# Nanobody design against the bacterial UPF0102 protein HRbin30_01740

Target, HRbin30_01740: MRRKATSAATGAVGEAIACRFLESRGYRVIDRNVFCRAGELDLVAWQGDTLVFVEVKTRTSEGLRATVESVHPGKQRRLLRAAEAYLARAGLCPRETRFDVVIVTGVGEETSCTLIIGAFEDRH

Starting nanobody (VHH): DVQLVESGGGLVNPGGSLRLSCAASGRTFSDYSMGWFRQAPGKEREFVVAISPNGRTFDAVSLEGRFTISRDNAKNTVYLQINSLRPEDTAVYYCASHWVFSQNGGIRPDGYDYWGQGTLVTVSS

The site on the target combines strand residues Ile30, Asp31, Arg32, Val34, Phe35, Cys36 and Glu40, loop residues Asn33 and Arg37, and a helical patch of Ala85, Tyr86, Arg89 and Ala90. The binder's CDR3 reaches both strand and helix, CDR2 lies near target Phe35 and Glu40, and CDR1 meets target Arg37.

All structures and outcomes here are computed predictions, and none comes from an experiment. Numbering is sequential along each chain and follows no antibody scheme. Every replacement is in the binder, and each mutant is compared with the parent, the best design at that point.

1. Ser52 to Thr, Arg56 to Gln and Phe58 to Leu. Ser52 rests on target Phe35, Arg56 hydrogen-bonds to target Asn33 and forms a salt bridge with Glu40, and Phe58 grazes target Asn33 and Phe35. The mutant is predicted to weaken binding greatly. Thr52 and Gln56 both contact target Phe35, but Leu58 has no lasting partner and both polar links of Arg56 are gone. The lost charge pair may contribute, though no replacement is tested alone.

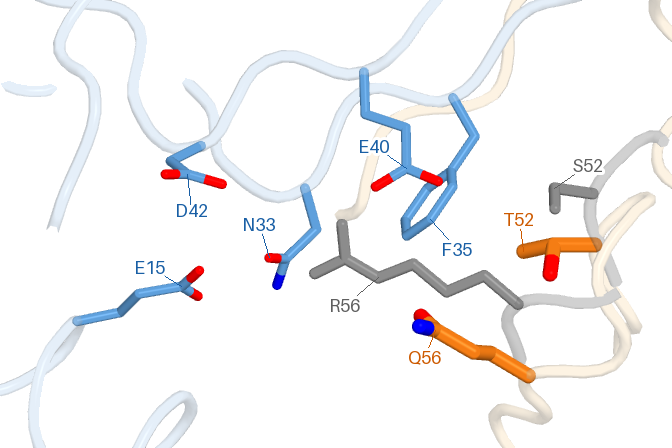
Arg56 to Gln and Ser52 to Thr near target Asn33, Phe35 and Glu40, with old side chains gray, new ones orange and target residues blue. The close-ups each come from a single predicted structure, whose polar contacts are dashed; a bond that most other predictions lack is treated as absent in the text.

2. Arg56 to Thr, Phe58 to Met and Tyr112 to Phe. Arg56 bonds to target Asn33 and Glu40, while Phe58 skims target Asn33 and Phe35, and Tyr112 skims target Arg89. A large weakening of binding is predicted. The mutant cannot be placed reliably on the target, so its contacts are unknown. Threonine, short and neutral, could not keep the salt bridge.

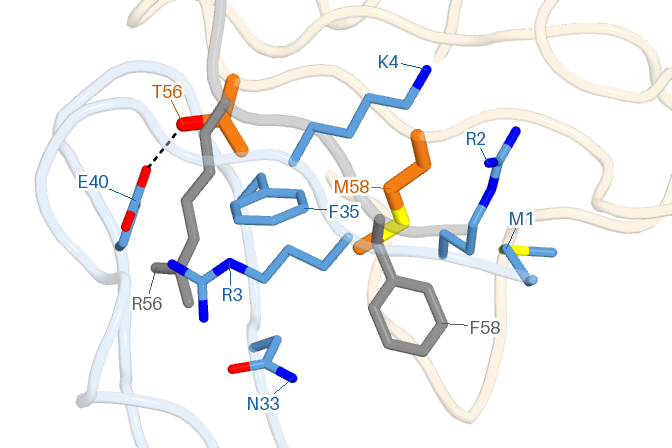
Arg56 to Thr and Phe58 to Met near target Asn33, Phe35 and Glu40.

3. Ser33 to Asn, Phe58 to Gly and Asp110 to Asn. All three make only marginal contact, the first two around target Phe35 and the third at target Arg89. Together the replacements are predicted to weaken binding sharply. No dependable complex emerges, and the parent's light contacts do not explain so large a loss.

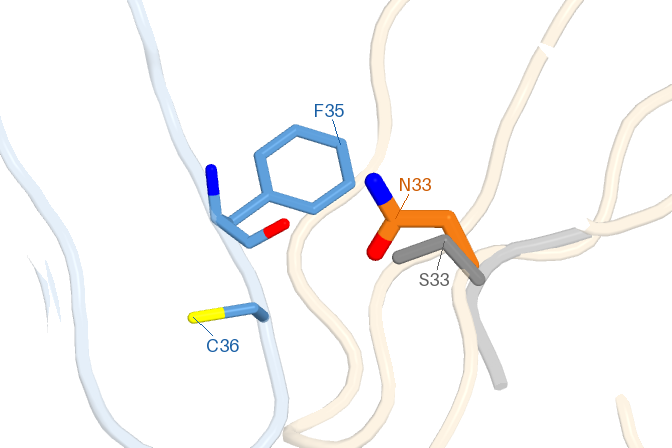
Ser33 to Asn, overlaid on the parent's pose, beside target Phe35 and Cys36.

4. Pro53 to Ile, Asn54 to Glu and Asp113 to Tyr. Pro53 lies against target Cys36 and Arg37, Asn54 hydrogen-bonds to target Glu40, and Asp113 pairs with target Arg89. Predicted binding is much weaker. The binding mode is uncertain, but Glu54 would bring a negative charge toward target Glu40, and Tyr113 cannot form the salt bridge.

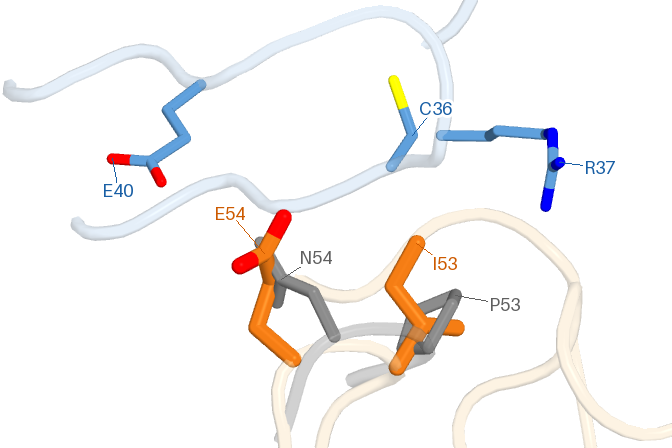
Pro53 to Ile and Asn54 to Glu near target Cys36, Arg37 and Glu40.

5. Pro53 to Leu, Asn104 to Ser and Gly105 to Arg. Pro53 contacts target Cys36 and Arg37, Asn104 hydrogen-bonds to target Asp31 and the Ile30 backbone, and Gly105 brushes target Asp31. The mutant is predicted to leave binding about the same, and the parent stays. In a shifted pose, Leu53 adds target Phe35, Ser104 holds target Asp31 but not Ile30, and Arg105 makes only glancing contacts. Gains and losses may cancel.

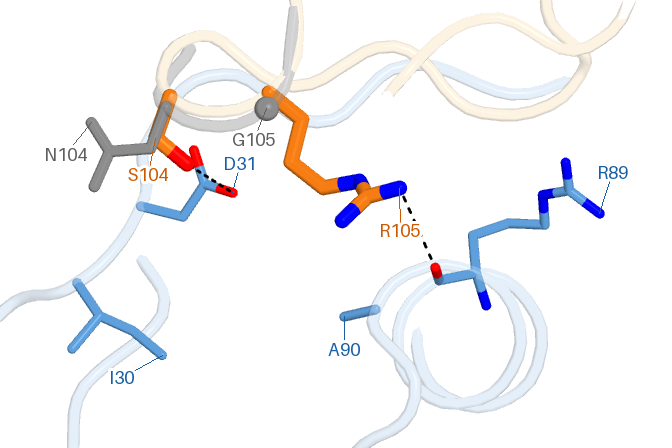
Asn104 to Ser and Gly105 to Arg near target Ile30, Asp31, Arg89 and Ala90.

6. Ser33 to Asn, Ile51 to Tyr and Ser52 to Arg. Ser52 sits against target Phe35, which the other two only just reach. This set is predicted to weaken binding severely. No trustworthy pose results, perhaps because three larger side chains crowd the space around the target's ring.

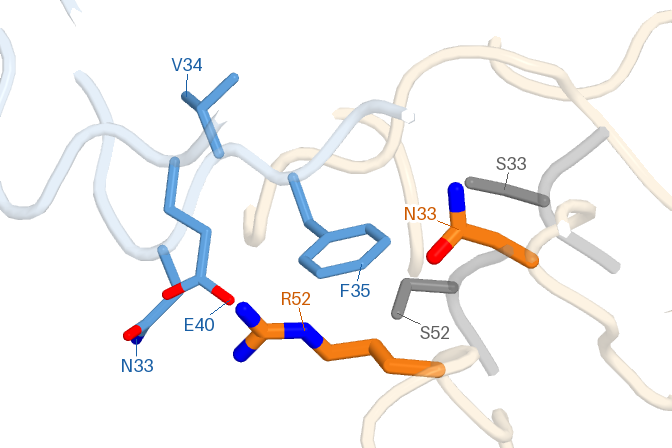
Ser52 to Arg and Ser33 to Asn near target Asn33, Val34, Phe35 and Glu40.

7. Val100 to Phe, Ser102 to Gly and Gly111 to Gln. Val100 nestles among target Cys36, Ala85 and Arg89. Ser102 hydrogen-bonds to target Asp31 and touches Val34 and Tyr86, and the Gly111 backbone bonds to target Arg89. Binding is predicted to weaken greatly. The complex is unresolved, but phenylalanine may be too large between strand and helix, and Gly102 lacks the hydrogen-bonding hydroxyl.

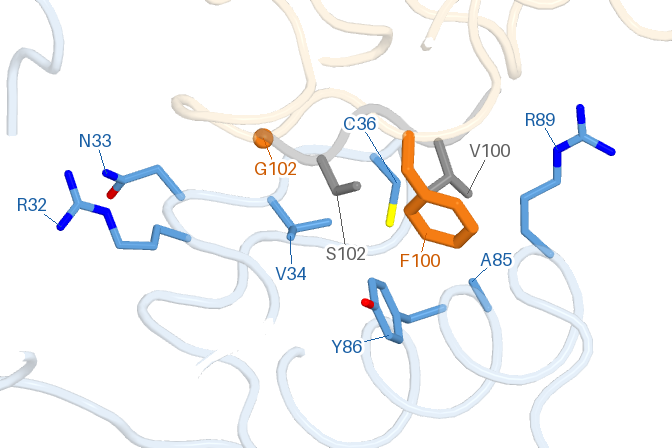
Val100 to Phe and Ser102 to Gly near target Val34, Cys36, Ala85, Tyr86 and Arg89.

8. Ser52 to Tyr, His98 to Tyr and Ser102 to Arg. Ser52 meets target Phe35, His98 leans on target Arg89, and Ser102 bonds to target Asp31. The prediction is far weaker binding. With no reliable placement to inspect, one plausible cause is that bulky residues do not fit where the serines approach the target closely.

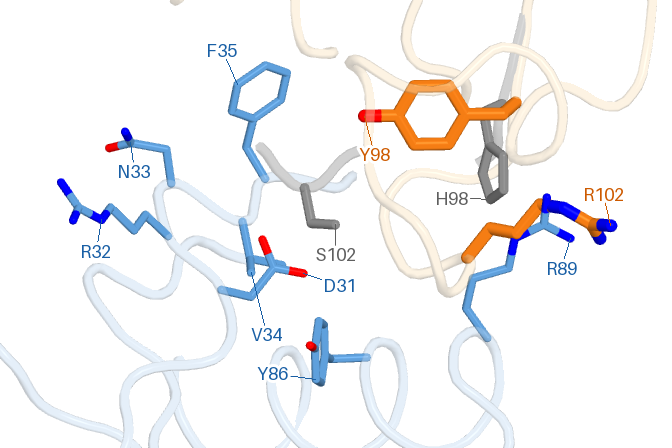
Ser102 to Arg and His98 to Tyr, overlaid on the parent's pose, near target Asp31, Val34, Tyr86 and Arg89.

9. Pro53 to Leu. The proline lies against target Cys36 and Arg37. This single replacement is predicted to strengthen binding, and the mutant becomes the parent. The pose shifts so that Leu53 covers target Phe35 and Cys36. Binder Arg56 also gains target Phe35, while Ser102 loses target Tyr86. Fuller burial of the hydrophobic Phe35 ring is the likely benefit.

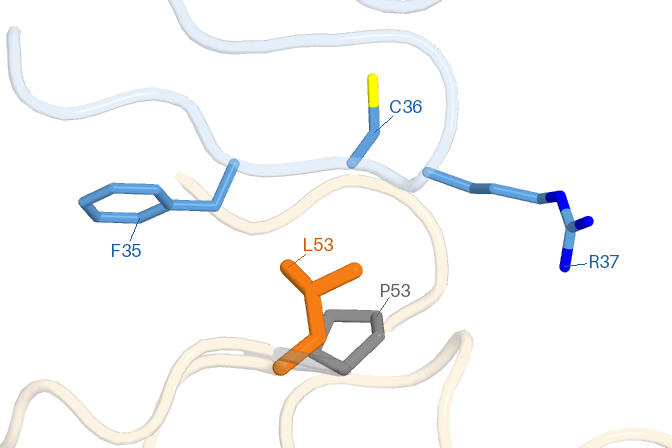
Pro53 to Leu beside target Phe35, Cys36 and Arg37.

10. Phe101 to Leu. Phe101 rests against target Phe35, and their backbones share a hydrogen bond. The change is predicted to weaken binding. Leu101 keeps the backbone bond but loses the packing, which suggests that the contact between the two aromatic residues is useful.

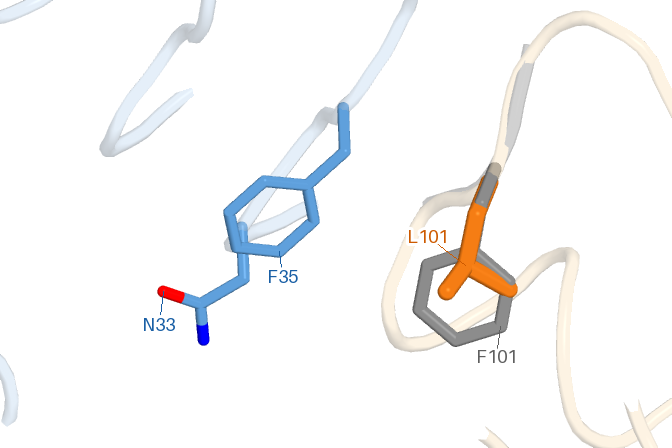
Phe101 to Leu beside target Asn33 and Phe35.

11. Val100 to Ile, Phe101 to Leu and Gly105 to Phe. Val100 contacts target Cys36, Ala85 and Arg89, Phe101 pairs with target Phe35, and Gly105 grazes target Asp31. Stronger binding is predicted, and all three are carried forward. Phe105 spreads over target Tyr86, Arg89 and Ala90, Ile100 touches target Val34, Cys36, Tyr86 and Arg89, and Leu101 keeps only the backbone bond. Target Arg89 gains hydrogen bonds from binder His98 and Asp110 but loses its salt bridge to Asp113, and bonds to target Ile30 and Asn33 also go. Since Leu101 alone is unfavorable, the gain probably comes from added hydrophobic contact by Phe105, Ile100 or both.

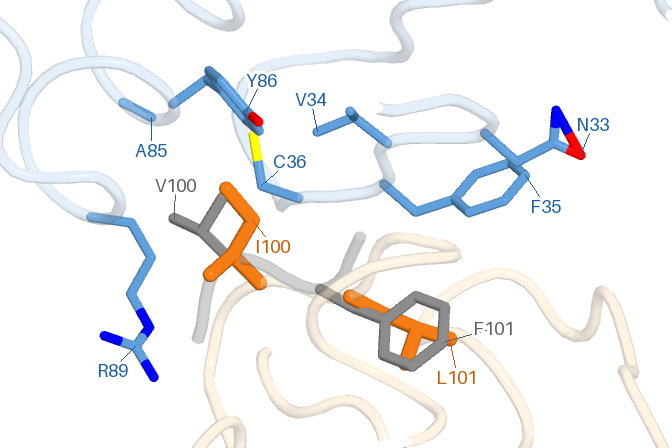
Val100 to Ile and Phe101 to Leu near target Val34, Phe35, Cys36, Tyr86 and Arg89.

12. Ser33 to Ala, Gly106 to Phe and Ile107 to Thr. Ser33 lightly touches target Phe35, and the others have no regular partner on the target. The mutant is predicted to weaken binding markedly. None of the new residues holds a contact, but binder His98 loses its hydrogen bond to target Arg89 and Trp99 its packing there, while bonds to target Ile30 and Asn33 return. These mixed shifts do not explain the loss; replacing a flexible glycine may strain CDR3.

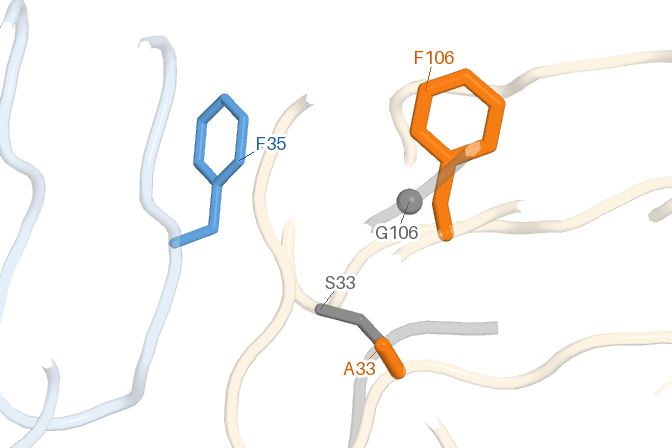
Ser33 to Ala and Gly106 to Phe, shown with target Phe35.

13. Asn104 to Gly, Phe105 to Ile and Gly111 to Pro. Asn104 holds target Asp31, Phe105 covers target Tyr86, Arg89 and Ala90, and Gly111 skirts target Arg89. A steep drop in binding is predicted. The mutant finds no well-defined position. Isoleucine may cover the helix less well, and the glycine and proline could both alter the loop's shape.

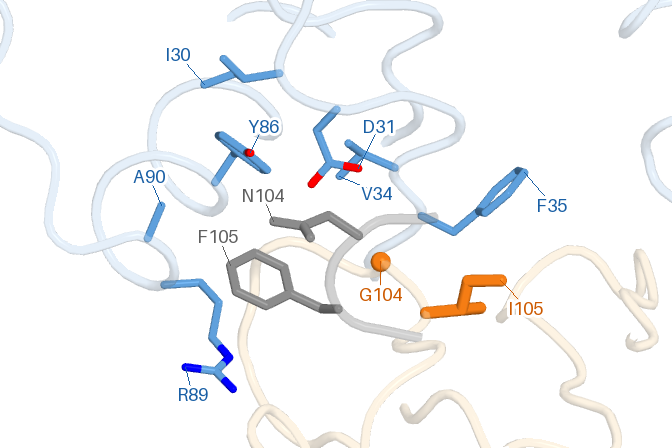
Phe105 to Ile and Asn104 to Gly, overlaid on the parent's pose, near target Asp31, Tyr86, Arg89 and Ala90.

14. His98 to Ala, Gln103 to Asp and Ile107 to Thr. His98 hydrogen-bonds to target Arg89, the Gln103 backbone bonds to target Asp31 and Arg32, and Ile107 makes no consistent contact. The combination is predicted to strengthen binding and becomes the parent. Asp103 keeps the backbone bonds and adds packing and a hydrogen bond with target Asn33, while Ala98 and Thr107 stay off the interface. Binder Asp113 regains its salt bridge to target Arg89, and Trp99 trades the helix for target Arg37. A short acidic side chain may suit the surroundings of target Arg32 and Asn33, but its effect cannot be separated from the other two.

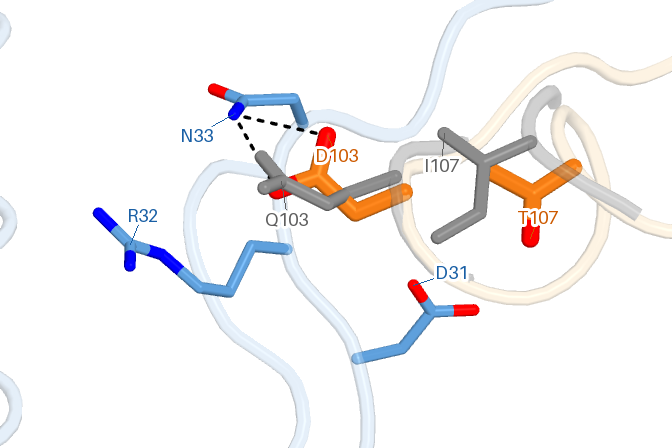
Gln103 to Asp and Ile107 to Thr, shown with target Asp31, Arg32 and Asn33.

15. Ile100 to Arg, Leu101 to Asn and Tyr112 to Phe. Ile100 sits among target Cys36, Ala85 and Arg89, Leu101 bonds to the target Phe35 backbone, and Tyr112 brushes target Arg89. These replacements are predicted to weaken binding greatly. No pose is dependable, but Arg100 would put a positive charge in a largely nonpolar space beside target Arg89, a probable mismatch.

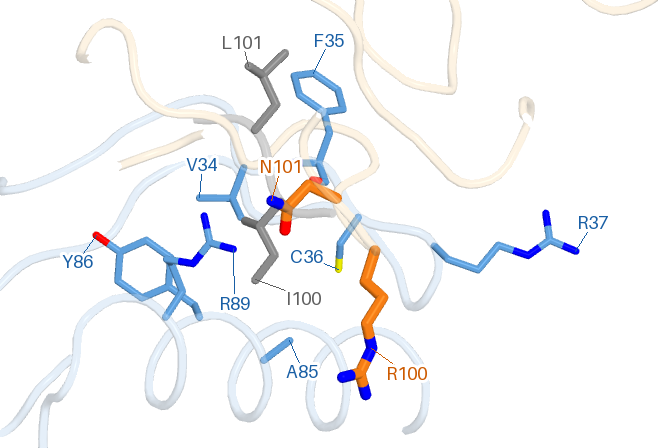
Ile100 to Arg and Leu101 to Asn, overlaid on the parent's pose, near target Phe35, Cys36, Ala85 and Arg89.

16. Ser102 to Thr. The serine hydrogen-bonds to target Asp31 and touches Val34. Predicted binding is essentially unchanged, so the parent is kept. Thr102 preserves both contacts and adds packing against target Asp31 and Tyr86. The shared hydroxyl seems to matter more than the extra methyl group.

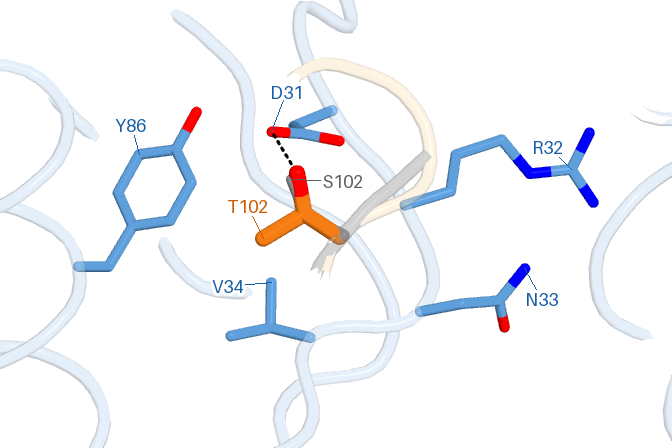
Ser102 to Thr near target Asp31, Val34 and Tyr86.

17. Leu53 to Tyr. In this parent, Leu53 contacts target Phe35, Cys36 and Arg37. The replacement is predicted to weaken binding. Tyr53 keeps those partners and adds a hydrogen bond to target Glu40, so the contacts do not account for the result. The rigid ring may fit less comfortably.

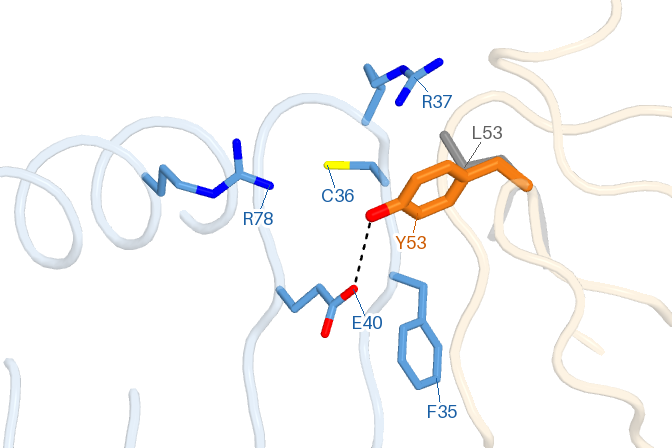
Leu53 to Tyr near target Phe35, Cys36, Arg37 and Glu40.

18. Ile100 to Val, Leu101 to Gly and Asp103 to Tyr. Ile100 touches target Cys36, Ala85 and Arg89, Leu101 bonds to the target Phe35 backbone, and Asp103 engages target Asp31, Arg32 and Asn33. Much weaker binding is predicted. The arrangement of the complex is uncertain. Glycine may loosen the backbone pairing, and tyrosine may not fit where the smaller glutamine and aspartate do.

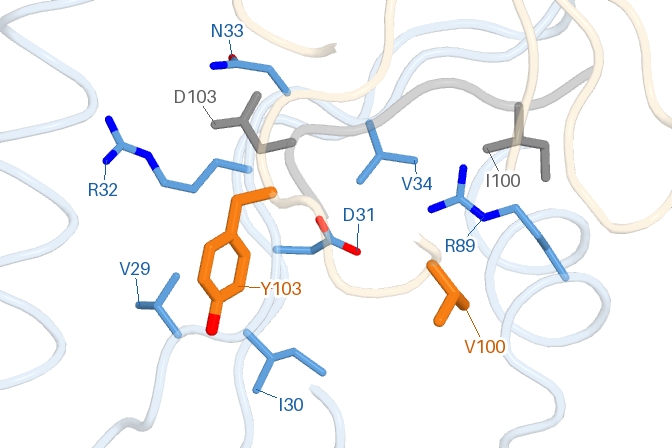
Asp103 to Tyr and Ile100 to Val near target Asp31, Arg32, Asn33, Val34 and Arg89.

The best design overall is mutant 14, which is predicted to bind far more strongly than the starting nanobody. It carries Pro53 to Leu, His98 to Ala, Val100 to Ile, Phe101 to Leu, Gln103 to Asp, Gly105 to Phe and Ile107 to Thr, and its interface is modelled with confidence.

Final sequence: DVQLVESGGGLVNPGGSLRLSCAASGRTFSDYSMGWFRQAPGKEREFVVAISLNGRTFDAVSLEGRFTISRDNAKNTVYLQINSLRPEDTAVYYCASAWILSDNFGTRPDGYDYWGQGTLVTVSS

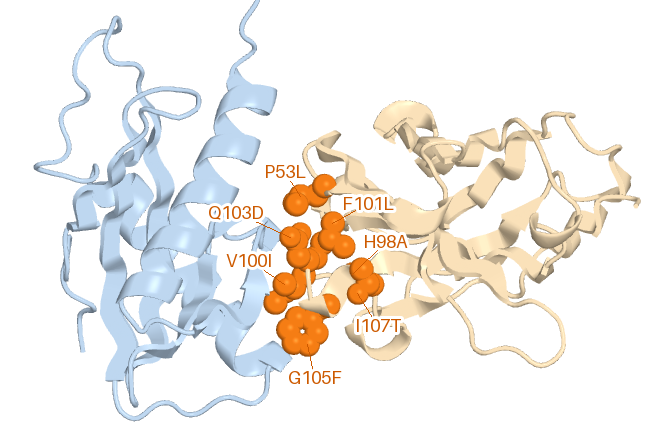
The whole final complex, with the target pale blue, the binder pale orange and the side chains that differ from the start as orange spheres.

Against this target, the predictions favor a CDR3 that pairs with the strand and covers the neighboring helix. The backbones of binder residues 101, 103 and 104 hydrogen-bond along target Phe35, Arg32 and Asp31. Position 102 suits a small hydroxyl residue, serine or threonine, facing target Asp31. Isoleucine at 100, phenylalanine at 105 over the helix and aspartate at 103 beside target Asn33 are favored as parts of combinations. At 101, phenylalanine is preferred in the only direct comparison, although the final design carries leucine.

In CDR2, the predictions favor enclosing target Phe35 with a small residue at 52, leucine at 53 in preference to proline or tyrosine, and the original Arg56 and Phe58. Polar links surround this core: binder Asp31 with target Arg37, binder Asn54 with target Glu40, and binder Asp113 and the Gly111 backbone with target Arg89.

The evidence on what to avoid comes mostly from combined replacements and is less certain. The predictions disfavor mutants with bulky residues at 52 or 102, phenylalanine or arginine at 100, an acid at 54, the loss of Arg56 and Phe58, or glycine and proline introduced along the contacting stretch of CDR3.